# A nanobody against an acyl-CoA thioesterase

The starting design was a 126-residue nanobody with no settled way of sitting on its target, an acyl-CoA thioesterase from Nocardioides luti. Every structure and binding outcome here was computed, and none was measured.

The target: MDAMGHVNNVVYFRYFETVRIECFAALGLGPIGKATDVGPILHSTSCRYRIPLTHPDTVTVGARIGEVGEDRFDMTYRVVSHRHGAVAAEGQALVVTFSYSTGTKAPVPDELRTRLLELSD

The starting nanobody: QVQLQESGGGLVQAGGSLRLSCAASGNISSFNIMGWYRQAPGKERELVASILRRGIIIYADSVKGRFTISRDNAKNTVYLQMNSLKPEDTAVYYCAAIRFYGGGPGVGLGKGNLYWGQGTQVTVSS

This is the structural model for those sequences.
């Protein structure tokens, strides 16, 4: 809670991160440097705030896989306030696939691409 | 409004088998991802297996070839067949489901469209 009695802006990015981590886990995509050489790095993320959240409230935080590029893919997020019956915030992330051994961007591995495309449909 | 209930856990000797079930109160075909996670004492929760809506299956390396995930949309149930069990498979096993935009009623704060069951204990004795 910030000094104005509203949910602090950084909390929305924590909502996005929570959903993103769970989606990555469910896709079998672990941290860079684990069993595979290629993994995701968050290149950039943003949030557009529409309605200030206050307690008590129940929120739904959802994610979507957007466009899948050669070495990257988009995610979008939504925070829905049940108290207000409306979207309270929207987010975006650009995720790049990165090779641990070369230290550079790498193509989205074929298996990951297939999984991402199934979810983006 | 969606609730997930695991069953089928228990005590089994190494080399044995168990079948876990996860019954959902809602229509499971609406979830984009369903899966099984486990948490052993003192360890972080980890993915065991997941199944995507159109049938792509993902396994953790530690269970490939021994565990099989499946689903029955008519029964709103996801299964985990666990064969050749080892003592290191001992954990609480949780069913989970993820629904993207346009899903049903939300979950509590900080979880988004991620739903969890209460867990079922699996203990593998040597």
């Amino acid at each position: 809670m910030d000094a104005m009695g509203h949910v602090n802006n950084v909390v929305y990015f924590r909502y996005f991160e929570t959903v993103r981590i769970e989606c990555f886990a469910a896709l079998g995509l672990g941290p860079i440097g684990k069993a595979t050489d290629v993994g995701p790095i968050l290149h950039s993320t943003s949030c557009r705030y529409r309605i200030p959240l206050t307690h008590p409230d129940t929120v739904t935080v959802g994610a979507r896989i957007g466009e899948v590029g050669e070495d990257r893919f988009d995610m979008t997020y939504r925070v829905v306030s049940h108290r207000h019956g409306a979207v309270a915030a929207e987010g975006q992330a650009l995720v790049v696939t990165f090779s641990y051994s070369t230290g550079t961007k790498a193509p989205v591995p074929d298996e990951l691409r297939t999984r991402l495309l199934e979810l983006s449909d | 409004q969606v609730q997930l209930q695991e069953s089928g856990g228990g005590l089994v000797q190494a080399g044995g088998s168990l079948r876990l079930s996860c019954a959902a109160s809602g229509n499971i075909s609406s979830f984009n991802i369903m899966g099984w996670y486990r948490q052993a004492p003192g360890k972080e929760r980890e993915l065991v297996a997941s199944i995507l809506r159109r049938g792509i299956i993902i396994y953790a390396d530690s269970v490939k070839g021994r565990f099989t995930i499946s689903r029955d949309n008519a029964k709103n149930t996801v299964y985990l067949q666990m064969n050749s069990l080892k003592p290191e498979d001992t954990a609480v096993y949780y069913c989970a489901a993820i629904r993207f935009y346009g899903g049903g009623p939300g979950v509590g704060l900080g979880k988004g469209n991620l739903y969890w069951g209460q867990g079922t204990q699996v203990t593998v004795s040597s």

Numbering runs sequentially along each chain, without an antibody scheme. In each round, a script made changes to the best design so far, which we will call the parent.

## The binding loops

We began with I33Y/L109V, in CDR1 and CDR3. With the parent unplaced, neither old residue had known partners. The pair came out behind in the prediction. The variant had no reliable pose either, so there were no contacts to explain why.

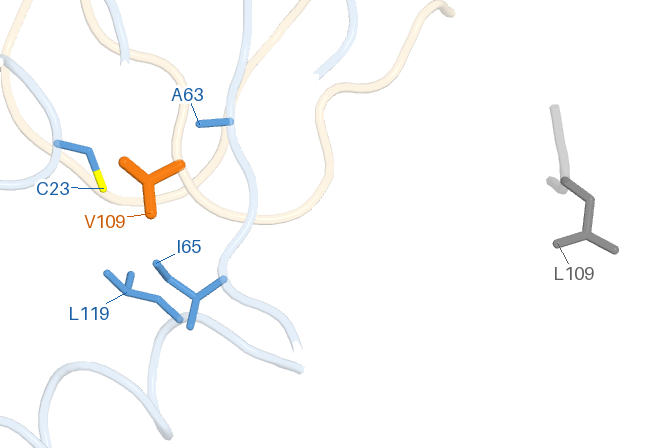
L109V near target C23, A63, I65 and L119, with the old binder laid onto the new pose, the old side chain gray, the new one orange and target residues blue. Only one of the repeated predictions is pictured each time, with dashes for its possible hydrogen bonds; only those that persist from model to model count as bonds in the text.

Round two tried G103P in CDR3, at a glycine that likewise had no defined partners. This came out ahead in the prediction and became the parent. The nanobody now had a pose, although the proline only grazed target R64. Proline restricts the backbone, so it probably helped by steadying a glycine-rich loop.

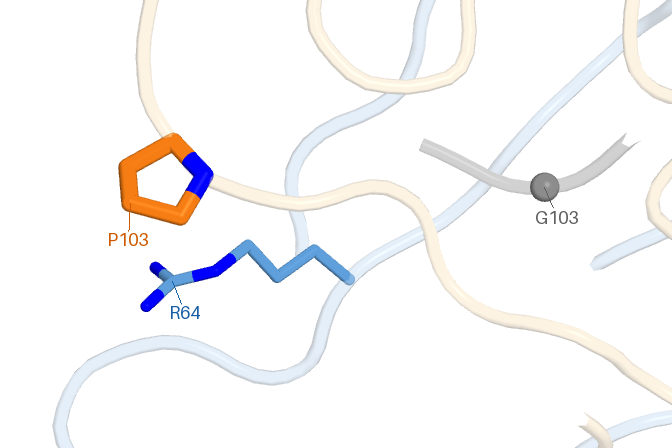
G103P beside target R64, with the old binder laid onto the new pose.

Further along CDR3, V107P replaced a valine whose backbone hydrogen-bonded to target R78. The variant came out far behind in the prediction, and the pose became uncertain again. Perhaps this particular parent's loop could not accommodate another constraint there.

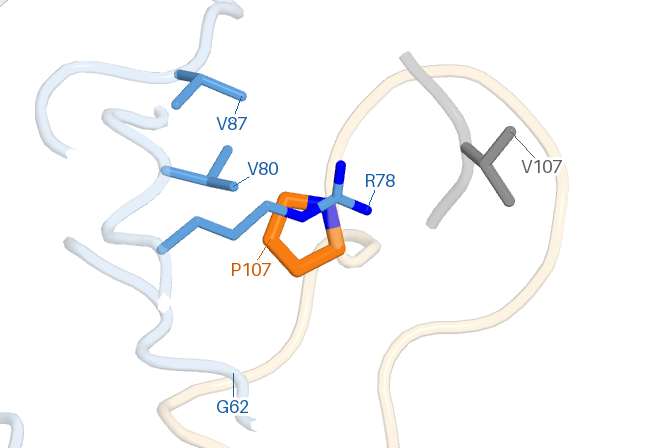
V107P near target G62, R78, V80 and V87, with the variant laid onto the earlier design's pose.

## CDR3 along the target's strands

Next was Y101F/L114T, both in CDR3. Binder Y101 lay across target G62, A63, R64, T76, Y77 and R78, pairing backbone to backbone with A63 and hydrogen-bonding to T76 and the Y77 backbone. Binder L114 rested against target E22, on a helix. In the prediction, the pair came out far behind. No dependable pose remained, and neither change could be singled out as the cause.

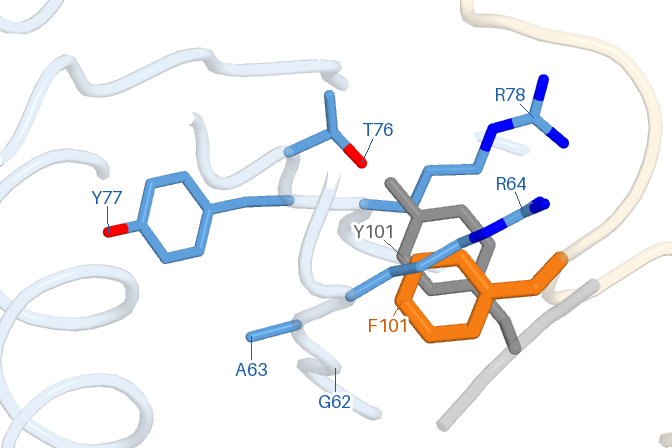
Y101F among target G62, A63, R64, T76, Y77 and R78.

Y101V/G110S changed that same tyrosine, along with a CDR3 glycine that brushed target V80 and H82. It too came out far behind in the prediction, with no clear placement. A short, branched valine probably could not cover the surface that the ring had, though the serine may have contributed.

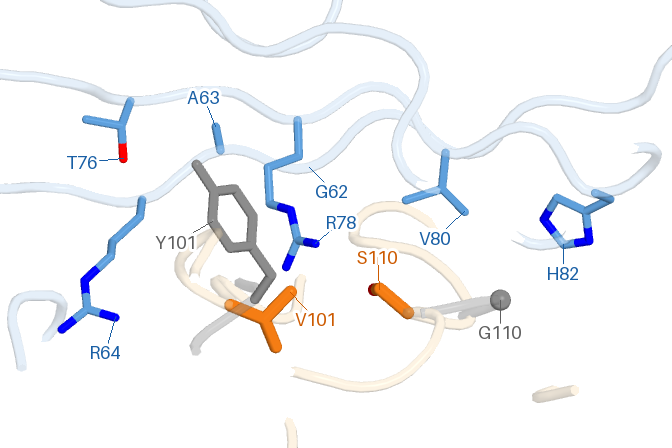
Y101V/G110S with target G62, A63, R64, T76, R78, V80 and H82.

Round six combined Y101F with N113G. Besides the tyrosine on the strands, this replaced a CDR3 asparagine that touched target V61 and G62 and hydrogen-bonded to the V61 backbone. The combination came out ahead in the prediction, and both changes were kept.

Binder F101 covered the same surface, held the A63 pairing and added a backbone hydrogen bond to target R64, while G113 only skimmed target T60, V61 and G62. Elsewhere, binder Y37 gained a hydrogen bond to the target E22 backbone, and binder L109 left target A86. The tyrosine's hydroxyl was evidently dispensable here. Glycine may have let the loop settle, but the credit belongs to the pair.

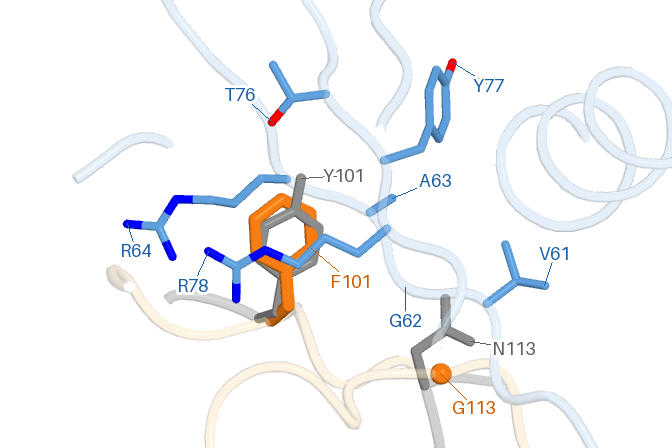
Y101F/N113G against target V61, G62, A63, R64, T76, Y77 and R78.

Then came V107P/K111P in CDR3. In this parent, V107 lay against target G85 and A86, and K111 made glancing contact with target V80 and H82. The double change came out ahead in the prediction and was carried forward.

P107 now sat against target V80, A86 and V87, and P111 against target T60 and V80. Binder G106 gained a backbone hydrogen bond to target R78, and binder I98 reached target E22, though the Y37 bond disappeared. The prolines plausibly shaped the loop while presenting nonpolar rings to the strands. V107P had fared very differently in round three, so its effect seemed to depend on the surrounding loop.

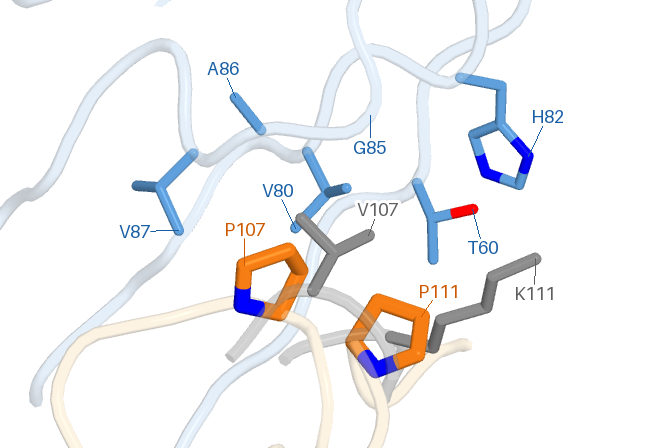
V107P/K111P with target T60, V80, H82, G85, A86 and V87.

F100L altered a CDR3 ring that bridged target A63, R64 and I65 on a strand and L119 on a helix. Leucine came out behind in the prediction. It reached only A63 and L119, and backbone hydrogen bonds were lost from binder G55 to target E118 and from binder G102 and G104 to target R78. The larger ring probably helped hold the neighboring loops in place.

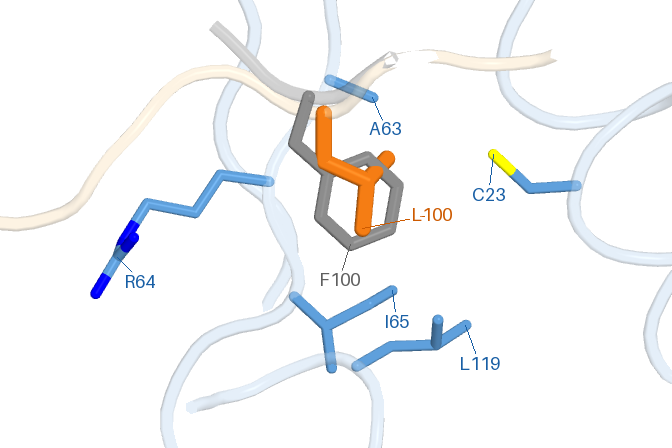
F100L among target C23, A63, R64, I65 and L119.

G108L put a side chain on a CDR3 glycine with no consistent target partner. The prediction had it coming out behind. Leucine found no partner either, and binder G102 lost its bond to target R78. Glycine may have allowed a turn that leucine strained.

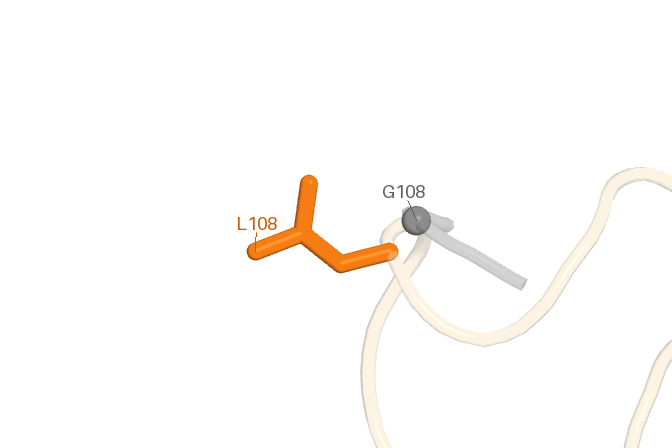
G108L, with no target residue close enough to be drawn.

## CDR2 and CDR3 across the helices and strands

Round ten was R53K/F101D. In CDR2, R53 grazed target E118, while F101 in CDR3 covered the strands and paired with target A63. This variant came out far behind in the prediction.

The lysine grazed E118 much as before. The aspartate formed a salt bridge with target R78 but gave up the rest of the ring's contacts. Binder G104 and G106 also lost their bonds to R78, and P111 left target V80. Most likely, a charge pair was poor compensation for a broad ring.

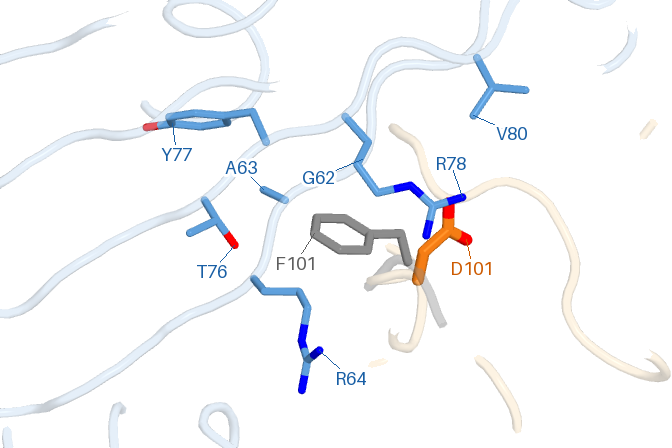
F101D with target G62, A63, R64, T76, Y77, R78 and V80.

L52F/P111S changed a CDR2 leucine nestled against target R115, E118 and L119, and the CDR3 proline on target T60 and V80. Together they came out far behind in the prediction. F52 added target L27 and binder F100 reached target C23, but S111 kept only V80. Binder S50, G55 and I98 lost their contacts with target A26, E118 and E22, respectively. Crowding by the ring or a looser CDR3 could each have been responsible.

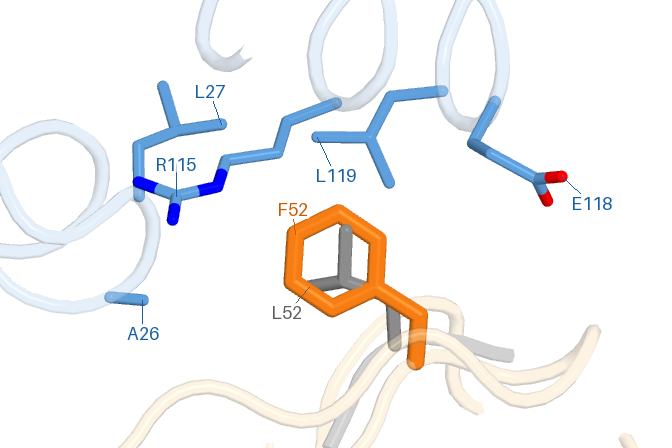
L52F beside target A26, L27, R115, E118 and L119.

F101L/P103W replaced the ring on the strands and the proline that brushed target R64. Again the variant came out far behind in the prediction. L101 kept target G62, R78 and the A63 pairing but lost R64, T76 and Y77, and W103 merely grazed target D121. Binder F100 reached target C23, while G106 and P111 lost their holds on the strands. Reduced coverage and the missing proline may both have mattered.

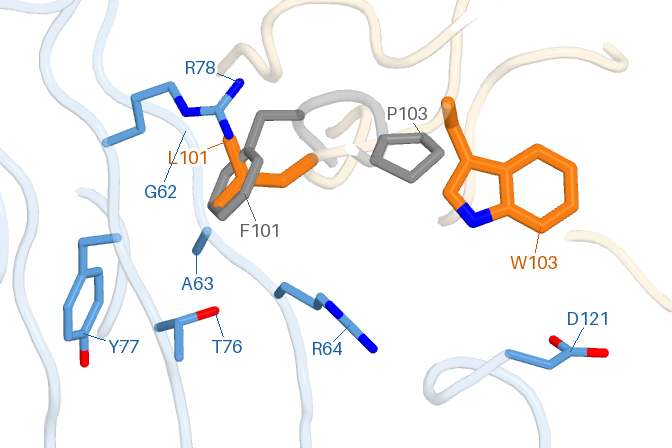
F101L/P103W with target G62, A63, R64, T76, Y77, R78 and D121.

Round thirteen tried L114T alone, at the CDR3 leucine resting on target E22. It came out ahead in the prediction and became the parent. Threonine kept that contact and added a hydrogen bond to E22, although binder S50 no longer nestled against target A26, nor binder W116 against E22. A hydroxyl probably suited the acidic neighbor better than a hydrocarbon did. Both changes from round four had now appeared in improved designs, so that setback seemed to reflect their combination or context.

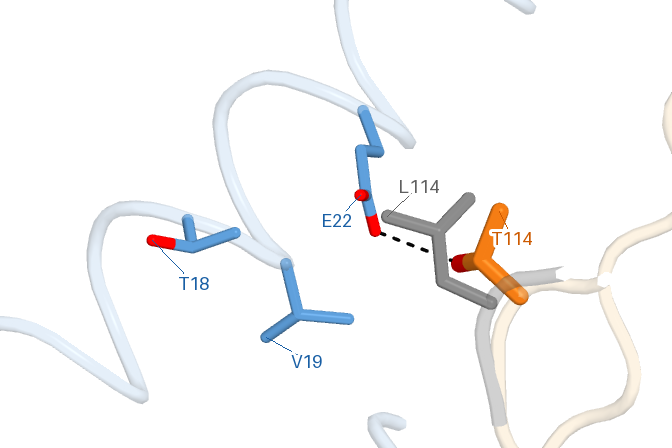
Binder L114T near target T18, V19 and E22.

## CDR3 around target R78

G102Y added a large ring at a glycine whose backbone hydrogen-bonded to target R78. In the prediction it came out far behind, and the nanobody could no longer be placed reliably. This stretch may have had no room for tyrosine, or needed a backbone shape that glycine adopts more easily.

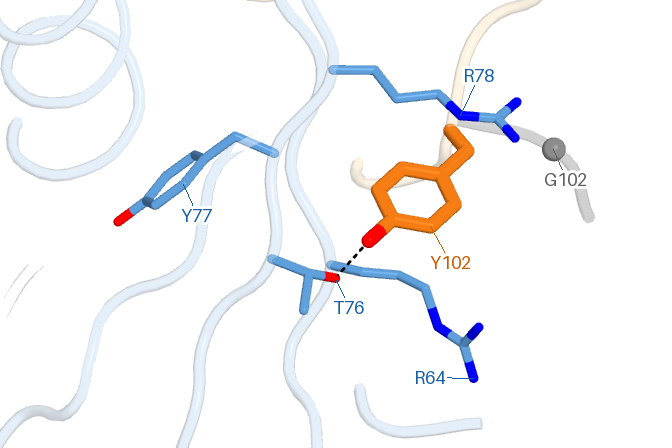
G102Y near target R64, T76, Y77 and R78.

P105E replaced a proline in light contact with target R78 and V87. It came out about level in the prediction, and the parent stayed. The glutamate formed a salt bridge with target R50. Any benefit may have been offset by the cost of shedding water or of losing the proline's stiffness.

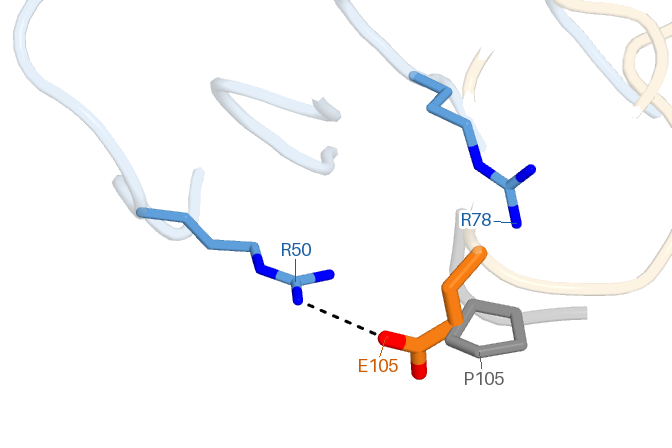
P105E with target R50 and R78.

## Around the E118 helix and the neighboring strand

I56T/F100L changed the ring between target A63, R64, I65 and L119, together with a CDR2 isoleucine. I56 lay along target T114, R115 and E118, its backbone hydrogen-bonded to E118. The pair came out behind in the prediction.

T56 hydrogen-bonded to E118 but lost the snug fit along the helix, and L100 again reached only A63 and L119. Binder R54 gained a salt bridge with target D121, and P103 pressed closer to target R64. Meanwhile, binder F101 and G102 lost their bonds to target R64 and R78, and P107 left target V80. Since F100L had already trailed alone, the threonine's share was unclear.

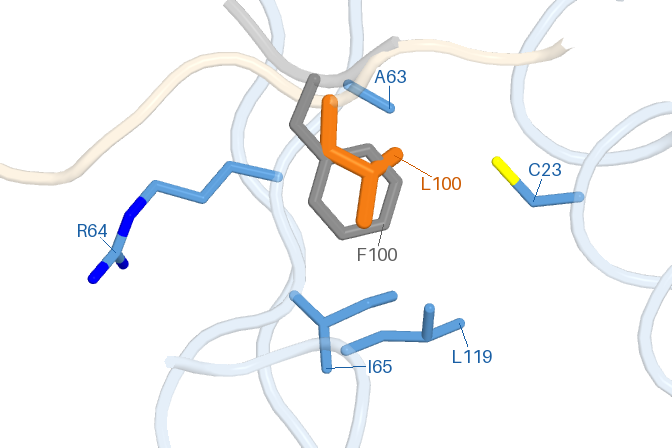
F100L with target C23, A63, R64, I65 and L119.

R53K/F100L paired the same ring replacement with a change at the CDR2 arginine, which now brushed target E118 and D121. This also came out behind in the prediction. K53 made a backbone hydrogen bond to E118, but L100 again missed target R64 and I65, and binder G102 and P107 lost target R78 and V80. The recurring losses pointed toward the leucine.

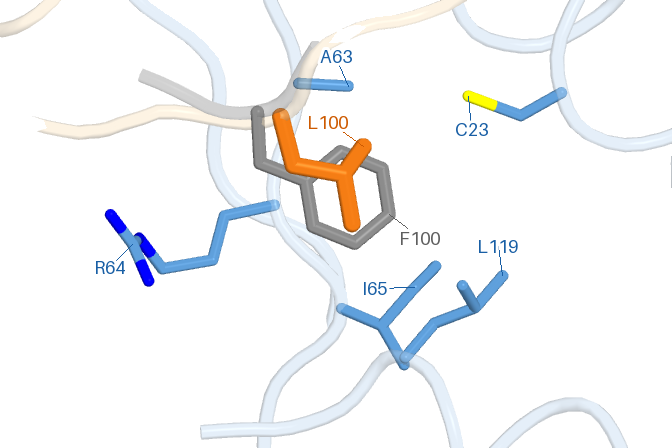
F100L in this variant, surrounded by target C23, A63, R64, I65 and L119.

G113K lengthened the CDR3 residue that skimmed target T60, V61 and G62. Lysine came out behind in the prediction. It leaned on T60 alone, and binder I98 lost contact with target C23. A long side chain may have displaced the base of the loop.

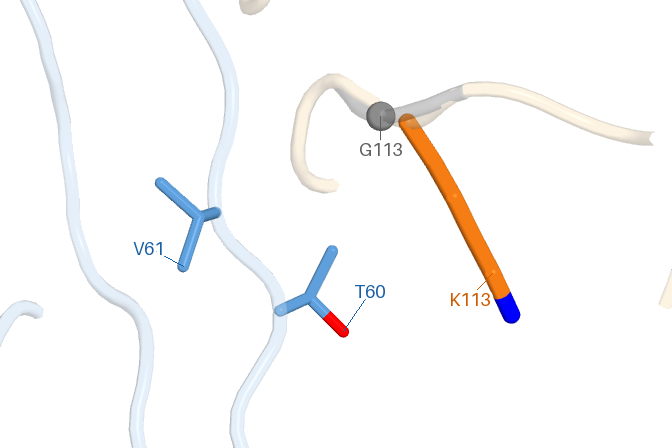
G113K beside target T60 and V61.

## What the target wants

The best design was the one from round thirteen, carrying Y101F/G103P/V107P/K111P/N113G/L114T. It came out far ahead of the start in the prediction, with a confidently modelled interface.

Its sequence: QVQLQESGGGLVQAGGSLRLSCAASGNISSFNIMGWYRQAPGKERELVASILRRGIIIYADSVKGRFTISRDNAKNTVYLQMNSLKPEDTAVYYCAAIRFFGPGPGPGLGPGGTYWGQGTQVTVSS

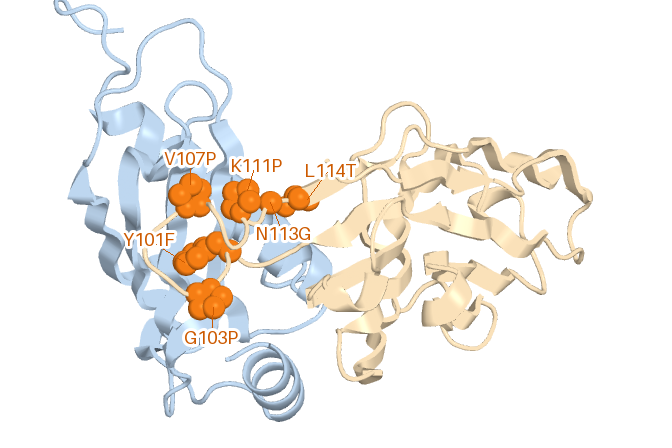
The whole final complex, with the target pale blue, the binder pale orange and side chains that differ from the start as orange spheres.

On the target's strands, the predictions favored aromatic rings at binder positions 100 and 101. F100 bridged to the L119 helix, while F101 covered the strands and paired its backbone with target A63. Around them, the favored CDR3 was rich in glycine and proline. Binder G102, G104 and G106 offered their backbones to target R78, P103 probably steadied the loop, and P107 and P111 flanked target V80. At the loop's base, the preference was for glycine at 113 and a small hydroxyl side chain at 114, facing target E22.

On the helices, the modelled interface relied on aliphatic side chains, though most were never varied alone. Binder I33, L47, L52, I56, I58 and I98 covered target C23, A26, L27 and the surface from T114 to L119. Binder S50 hydrogen-bonded to the target A26 backbone, and the backbone of binder R54, G55 and I56 held target E118.

The predictions argued against smaller, nonaromatic residues at 100 and 101 and against bulk at 102, 108 and 113. No variant that gained a salt bridge came out ahead. What they favored was keeping the rings and the loop's backbone hydrogen bonds, and judging each change within the loop that surrounds it.